# A nanobody against a stress-response A/B barrel protein

The target was a stress-response A/B barrel domain-containing protein from Actinomycetes: MIRHIAVIKLKPGCTPEQEQTFIDMVEDLVHHVDEIVSMSVGRSIGLDGSPTGAVALAADFANLADLNTYLTHPRHLAVSAYVAEIKETAMGADFEIERLEQA

The starting binder was this nanobody (VHH): QVQLVESGGALVQPGGSLRLSCAASGFTGEILYMRWYRQAPGKEREWVAGMVVGYGHTSYEDSVKGRFTISRDDARNTVYLQMNSLKPEDTAVYYCNVISDREYWGQGTQVTVSS

A model of the two together, with the target as the first chain:
Amino acid sequence: MIRHIAVIKLKPGCTPEQEQTFIDMVEDLVHHVDEIVSMSVGRSIGLDGSPTGAVALAADFANLADLNTYLTHPRHLAVSAYVAEIKETAMGADFEIERLEQA
Amino acid sequence: QVQLVESGGALVQPGGSLRLSCAASGFTGEILYMRWYRQAPGKEREWVAGMVVGYGHTSYEDSVKGRFTISRDDARNTVYLQMNSLKPEDTAVYYCNVISDREYWGQGTQVTVSS
């Protein structure tokens, strides 16, 4: 299982409408990309040490091939193009997740 | 074959208006995002306006907000850019851009704002 995470800091001039459009586009991916095992997206709460004016997402995929299908999907291309217009910066990571066993 | 054809570029005086059209044809996939870009002489191509299909959401580069309006004729797969209160700095080649199964670009149409 691969977990894909991203944090996108939006430009200072980004409107609430632009932010919501981004969130809506990300949520819509679940309806068009069967490879997504799970998806969560939301506004950063802005706790101490975390960015404000940011949107974060986490998505899970069965394997790297499924993640690559997601990354190359036309709807993901549209999301990426839209984000490029409203973001200040972004950071992300992809990593393997394993089930943690209780002792 | 996918084609994007821009039209409506012209020479206009400062304070004037123009309406650009982009006729989209040959798409077999869903059109997802429609945009206008522009490129002034000696400068990089820059995003001007965008419309996310299905959400009705439009967005604009700060220097054109309140002056430019992107719209679409859903029946004709045509996107428009209404440009009002034109300024000399709006002089550029304007490009239509569409995201569907991939990104597509039009040939551009020249807008010149000069007295």

Numbering is sequential along each chain, not by an antibody scheme. All structures and binding outcomes here were computed, and none was measured.

The site lay across two helical stretches of the target. On one, target T21, D24, M25 and D28 met CDR2 residues V52, Y55 and H57. On the other, target P74, L77, A78, A81 and Y82 were covered mainly by binder L32, Y33 and I99. Binder E30 paired with target R75, while binder Y33, R35 and W47 converged on target E85.

Each variant was built on the best design so far, called the reference, and compared with it. The starting nanobody was the first reference.

## Around target D28 and E85

When introduced together, Y to L at position 33, Y to F at 55 and D to R at 101 had essentially no effect on predicted binding. L33 still rested on target A81 and Y82, and F55 on D24, M25 and D28, but removing the tyrosine hydroxyls cost hydrogen bonds to E85 and the D24 backbone. Binder R35 and W47 also lost their bonds to E85, while binder Y37 gained one. The polar network apparently had room to rearrange. The reference stayed.

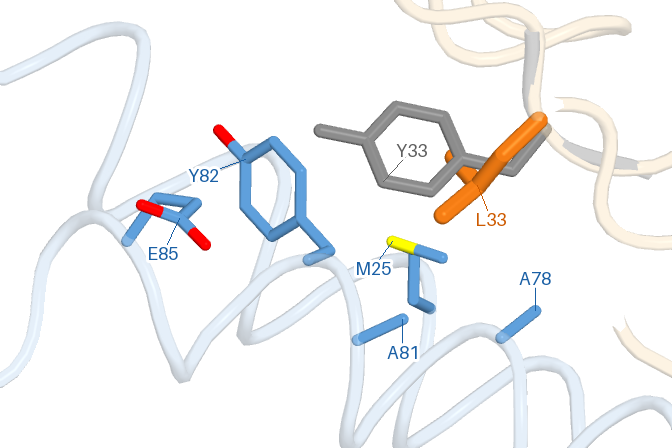
Y to L at position 33 near target A81, Y82 and E85, with the old side chain gray, the new one orange and target residues blue. These views use one predicted model apiece and draw its polar contacts as dashes; some don't hold up in repeat predictions, and the text doesn't count them.

Under R in place of Y at position 55, the modelled interface became stronger. The tyrosine had packed on target D28 and hydrogen-bonded to the D24 backbone. Arginine formed a salt bridge with D28 and still lay along D24 and M25, so its charge probably suited this acidic patch. Binder H57 also switched its hydrogen bond from target T21 to Y82. This variant became the reference.

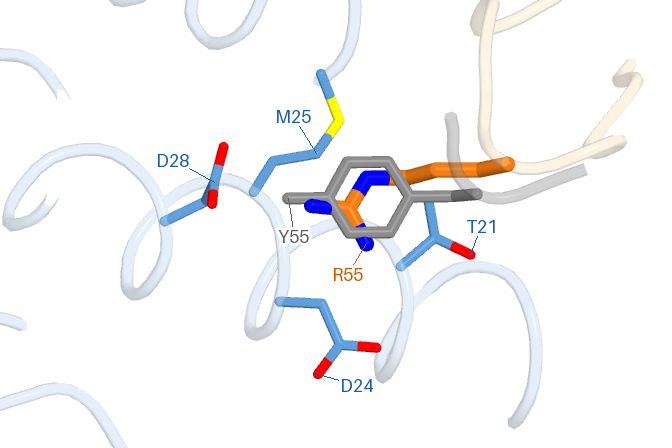
Y to R at position 55, beside target D24, M25 and D28.

Per the model, S to Y at position 59 severely impaired recognition of the target. Serine had only grazed target Q18, Y82 and E85. The variant could not be placed reliably, so no contacts explained the loss, though a ring may have been too large among the neighbors it had here. S59 was kept.

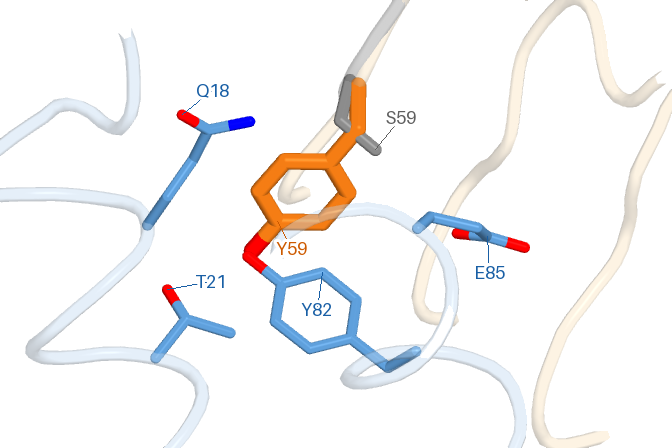
S to Y at position 59, laid onto the earlier design's pose near target Q18, Y82 and E85.

Against the reference, Y to L at position 33, R to Y at 55 and H to A at 57 together gave stronger predicted binding. L33 gave up target E85 but reached A78, a good match for an aliphatic side chain. Y55 exchanged the salt bridge for packing on T21. Where histidine had touched target E17, Q18, T21 and Y82, alanine touched only T21. New hydrogen bonds joined the binder's T58 backbone to target Q18 and binder S59 to E85, suggesting that CDR2 had settled differently. No substitution could be credited alone, and all three entered the new reference.

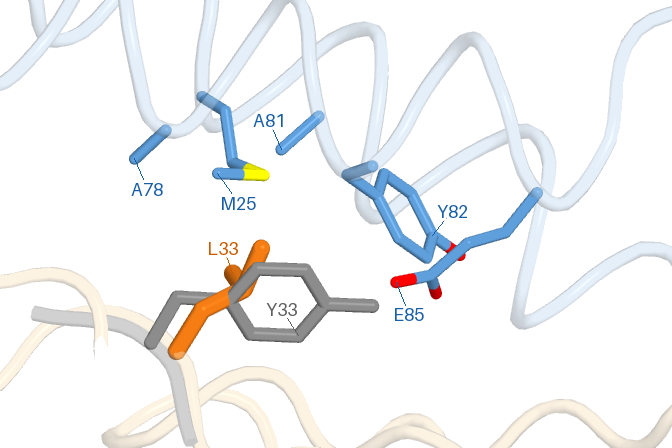
Y to L at position 33, among target A78, A81, Y82 and E85.

## Charged contacts at target R75 and D24

For E to D at position 30, the computed binding verdict was steady. The shorter acid kept the salt bridge to target R75, whose flexible side chain could presumably meet either length. The reference retained E30.

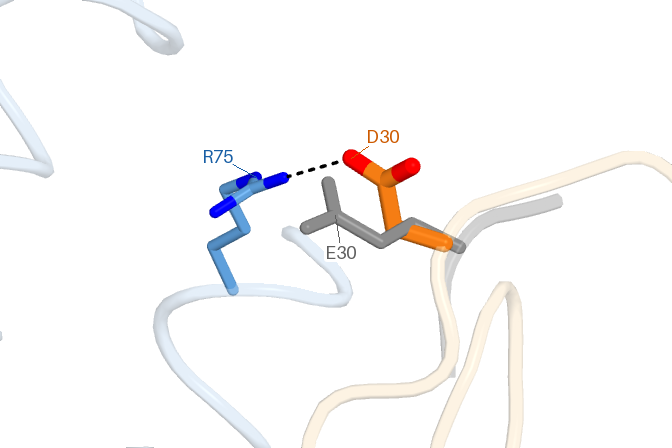
E to D at position 30, facing target R75.

Following Y to D at position 55, predicted binding was sharply reduced. A ring lying on target T21, D24 and M25 gave way to a negative charge close to D24, and the hydrogen bonds from binder T58 and S59 disappeared. Repulsion and lost packing probably both contributed, since the tyrosine and arginine seen here earlier had offered more surface without a negative charge. The variant was discarded.

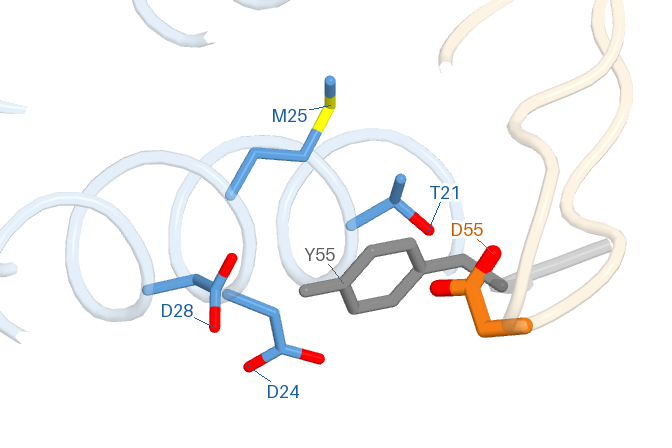
Y to D at position 55, near target T21, D24, M25 and D28.

## The close-packed faces of the helices

Introduced as a set, L to F at position 33, G to R at 56 and I to W at 99 greatly impaired predicted binding. Binder L33 and I99 had covered target L77, A78, A81 and Y82, while G56 sat at the fringe near E17. No dependable complex emerged. All three substitutions added bulk, making crowding plausible but leaving the cause unresolved. None was kept.

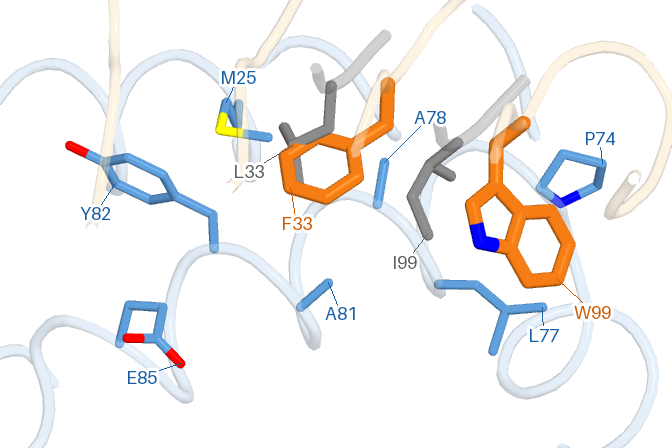
L to F at position 33 and I to W at 99, near target L77, A78, A81 and Y82.

With G replacing A at position 57, the interface was predicted to become weaker. Alanine's methyl group had packed on target T21, whereas glycine offered a backbone hydrogen bond to it. That bond apparently did not repay the lost packing, and glycine may also have loosened the loop. A57 stayed.

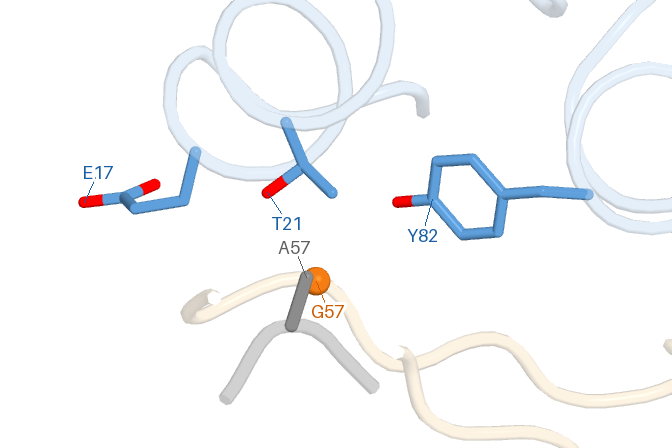
A to G at position 57, beside target T21.

In the model, G to Y at position 50 badly damaged recognition. Glycine had scarcely reached target E85, and tyrosine packed on both Y82 and E85. However, binder R35 lost its salt bridge to E85, L33 left target A78, and Y55 left T21. The ring probably made room for itself at its neighbors' expense, and it was not adopted.

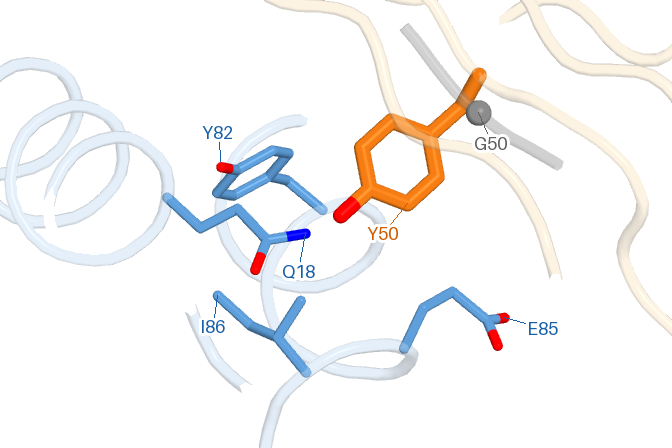
G to Y at position 50, near target Y82 and E85.

Compared with the reference, L to Y at position 33, T to N at 58 and D to W at 101 made predicted binding much weaker. Y33 regained its hydrogen bond to target E85 but lost A78. N58 lacked the backbone bond to Q18, binder V52 and A57 both left T21, and W101 remained as peripheral as the aspartate. A poorer CDR2 fit may have outweighed the recovered bond. The reference was unchanged.

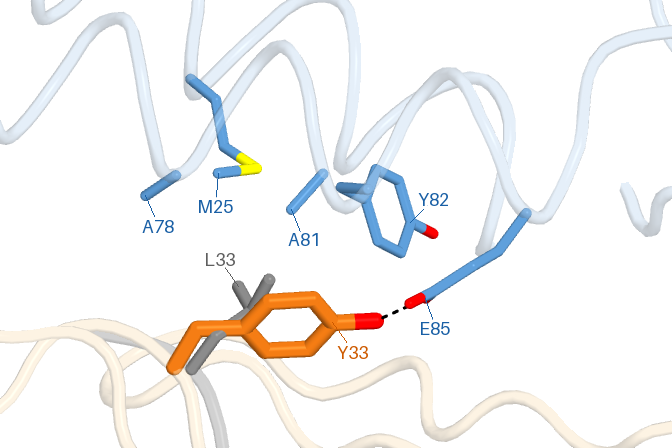
L to Y at position 33, near target A78, A81, Y82 and E85.

The verdict on S to G at position 59, I to T at 99 and D to N at 101 was greatly worsened binding in the model. Glycine could not make serine's hydrogen bond to target E85, and the binder's T58 bond to Q18 vanished too. T99 still touched target L77 and A78, but brought a smaller, more polar group to a hydrophobic surface. N101 stayed at the edge. Either of the first two substitutions might have been costly, and the set was dropped.

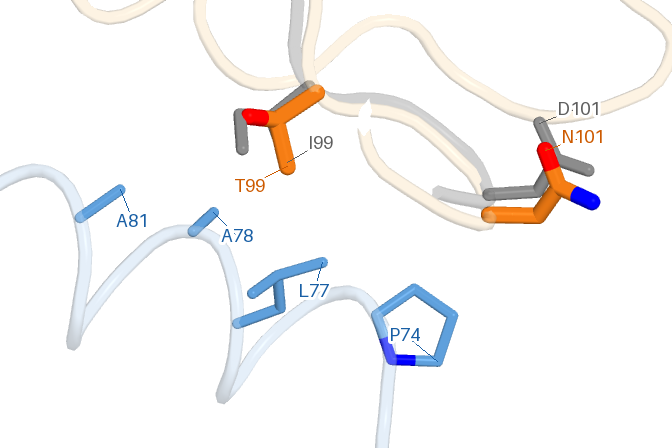
I to T at position 99 and D to N at 101, near target P74, L77 and A78.

After L to T at position 32, V to F at 52 and S to Y at 100, computed binding fell steeply. L32 had rested on target R75 and A78, V52 had nestled against T21, M25 and Y82, and S100 had only brushed P74. The variant's placement was too uncertain to interpret, although phenylalanine might have overfilled the space valine occupied. The reference stood.

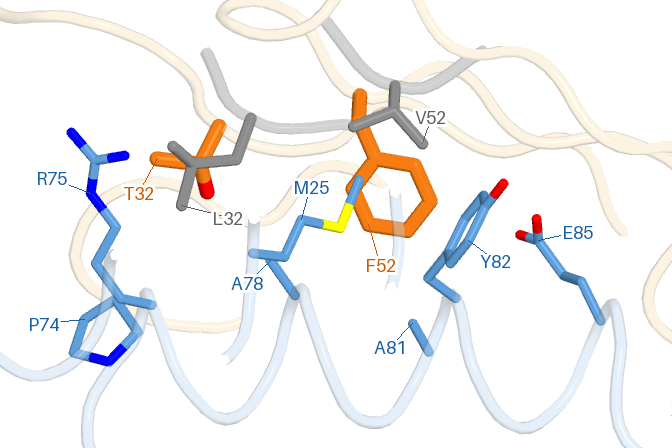
V to F at position 52 and L to T at 32, near target M25, R75, A78 and Y82.

When combined in this binder, L to F at position 33, Y to R at 55 and T to N at 58 markedly impaired predicted binding. F33 kept target A81 and Y82 but lost A78, and binder R35 separated from E85. N58 preserved the backbone bond to Q18. R55, which had earlier paired with D28, now found no lasting partner, suggesting that its value depended on the surrounding residues. These substitutions were not carried forward.

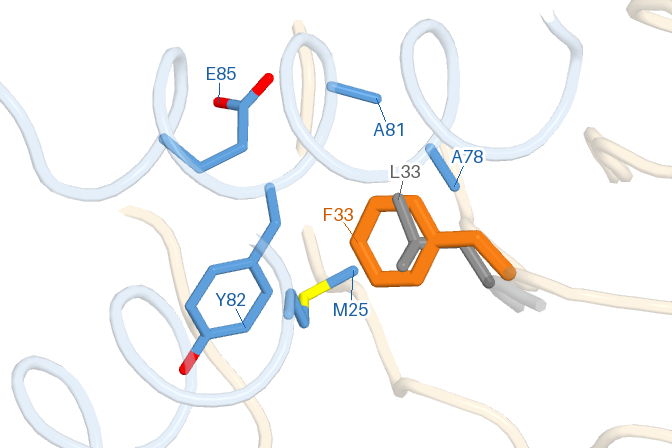
L to F at position 33, near target A78, A81 and Y82.

Under G to L at position 50, Y to F at 55 and E to I at 103, the modelled interface became weaker. F55 kept the tyrosine's packing and added target D28, while I103 gained a hold on L77. L50 pressed on Y82 and E85, but binder R35 and W47 lost their bonds to E85 and L33 left A78. The resemblance to tyrosine at position 50 suggested crowding there again, without isolating it. The reference was retained.

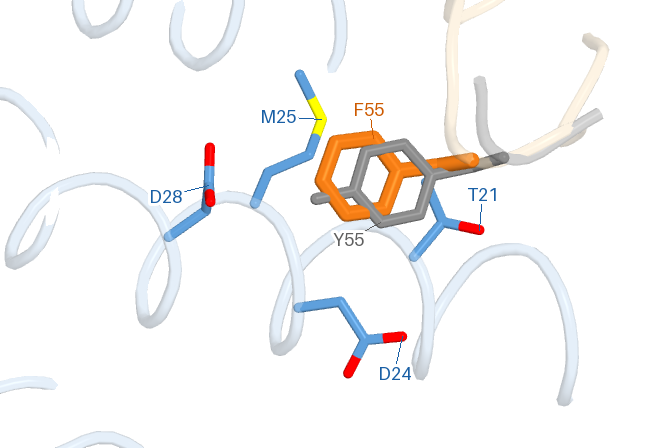
Y to F at position 55, against target T21, D24, M25 and D28.

## Target E85 and the P74 rim

According to the model, L to E at position 33, S to D at 59 and D to S at 101 strongly impaired recognition. E33 kept only target A78, leaving A81 and Y82. D59 bonded to Q18 instead of E85, binder V52 and A57 left T21, and S101 remained marginal. Placing acids near target E85, one of them on a largely nonpolar patch, was probably unfavorable. The variant was set aside.

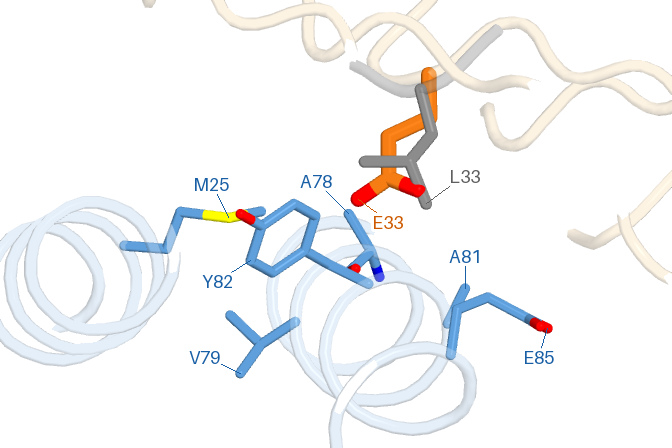
L to E at position 33, near target A78, A81, Y82 and E85.

Relative to the reference, R to V at position 35 gave far weaker predicted binding. Valine was too short to reach the target and could not replace the salt bridge to E85. Binder W47 also lost its E85 hydrogen bond, and L33 left target A81. Because an earlier variant had shed the salt bridge without penalty, arginine may also have mattered by supporting its neighbors. R35 stayed.

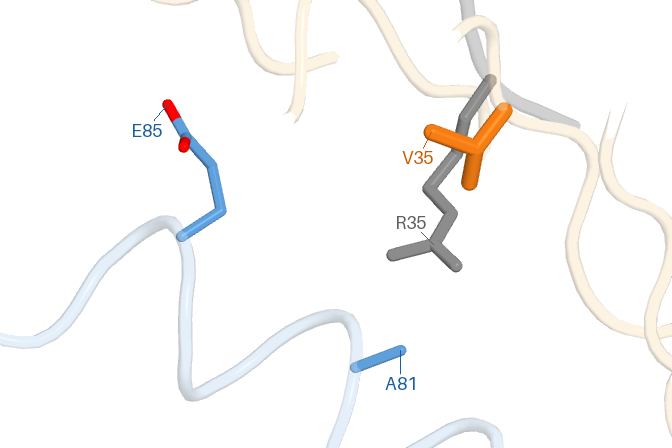
R to V at position 35, near target A81 and E85.

For L to F at position 32, S to A at 100 and R to K at 102, the predicted verdict was about even. F32 added target P74 to the leucine's contacts with R75 and A78, while A100 and K102 stayed on the outskirts. Binder S59 moved its hydrogen bond from E85 to Q18. The rim seemed to accept a larger hydrophobic group without clear gain, and the reference remained.

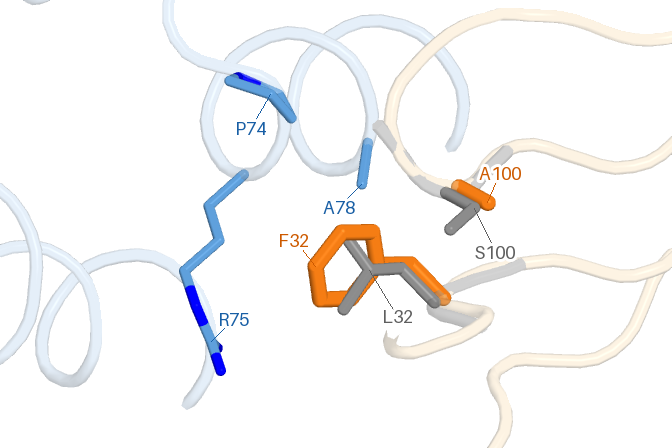
L to F at position 32 and S to A at 100, near target P74, R75 and A78.

Following S to Y at position 59, I to L at 99 and D to E at 101, predicted binding was enhanced. Y59 replaced serine's hydrogen bond with packing across target Y82, E85 and I86. L99 kept L77 and A78, and E101 remained peripheral. Binder Y55 gained a hydrogen bond to D28 and L32 reached P74, although R35 and W47 lost their bonds to E85 and L33 left A81.

Tyrosine at 59 had fared poorly when the binder carried Y33, R55 and H57. The smaller L33 and A57 may have made room for it, but the accompanying CDR3 substitutions prevented assigning credit. This variant became the reference.

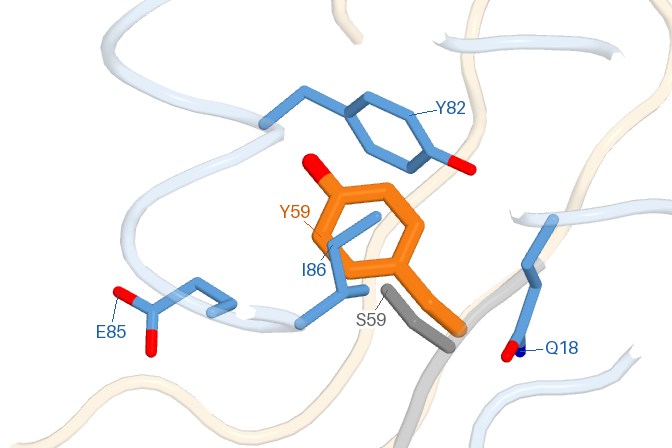
S to Y at position 59, against target Y82, E85 and I86.

## What the target asked of a binder

That last reference was the best design overall, with a confidently modelled interface and far better predicted binding than the start: QVQLVESGGALVQPGGSLRLSCAASGFTGEILLMRWYRQAPGKEREWVAGMVVGYGATYYEDSVKGRFTISRDDARNTVYLQMNSLKPEDTAVYYCNVLSEREYWGQGTQVTVSS

It differed from the starting nanobody by L33, A57, Y59, L99 and E101, with position 55 back at tyrosine.

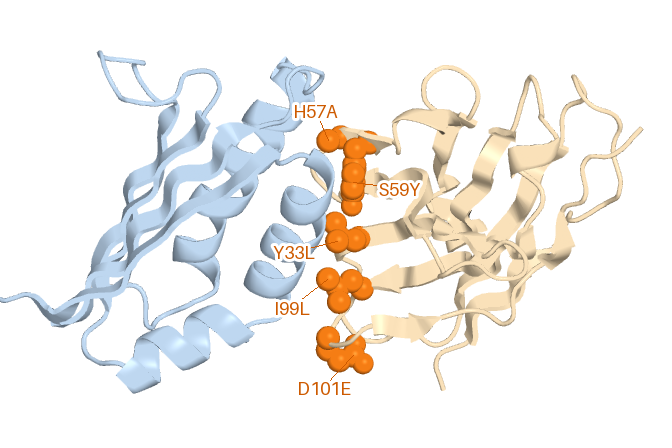
The final complex, with the target pale blue, the binder pale orange and the side chains that differ from the start as orange spheres.

The predictions favored close nonpolar packing on both helices. In the binder, that meant a hydrophobic residue at 32 against target P74, R75 and A78, leucine at 33 on A78, and leucine or isoleucine at 99 on L77 and A78. CDR2 did best with V52 against target T21, M25 and Y82, a small alanine at 57 on T21, and the T58 backbone bonded to Q18. Tyrosine at 55 suited the D24 and D28 patch, as did arginine in one setting. Tyrosine at 59 extended the interface to I86, but only in the later background. Either acid at 30 paired with target R75, and R35 was worth keeping even though its salt bridge was absent at the end.

The predictions disfavored an acid at 55, bulk at 50, glycine at 57 and valine at 35. Less certainly, since they came in combinations, they also argued against acids at 33 and 59, aromatics at 33 and 52, and threonine or tryptophan at 99. Positions 100 to 102 contributed little direct contact. Throughout, a new contact seemed to help only when the surrounding side chains could accommodate it.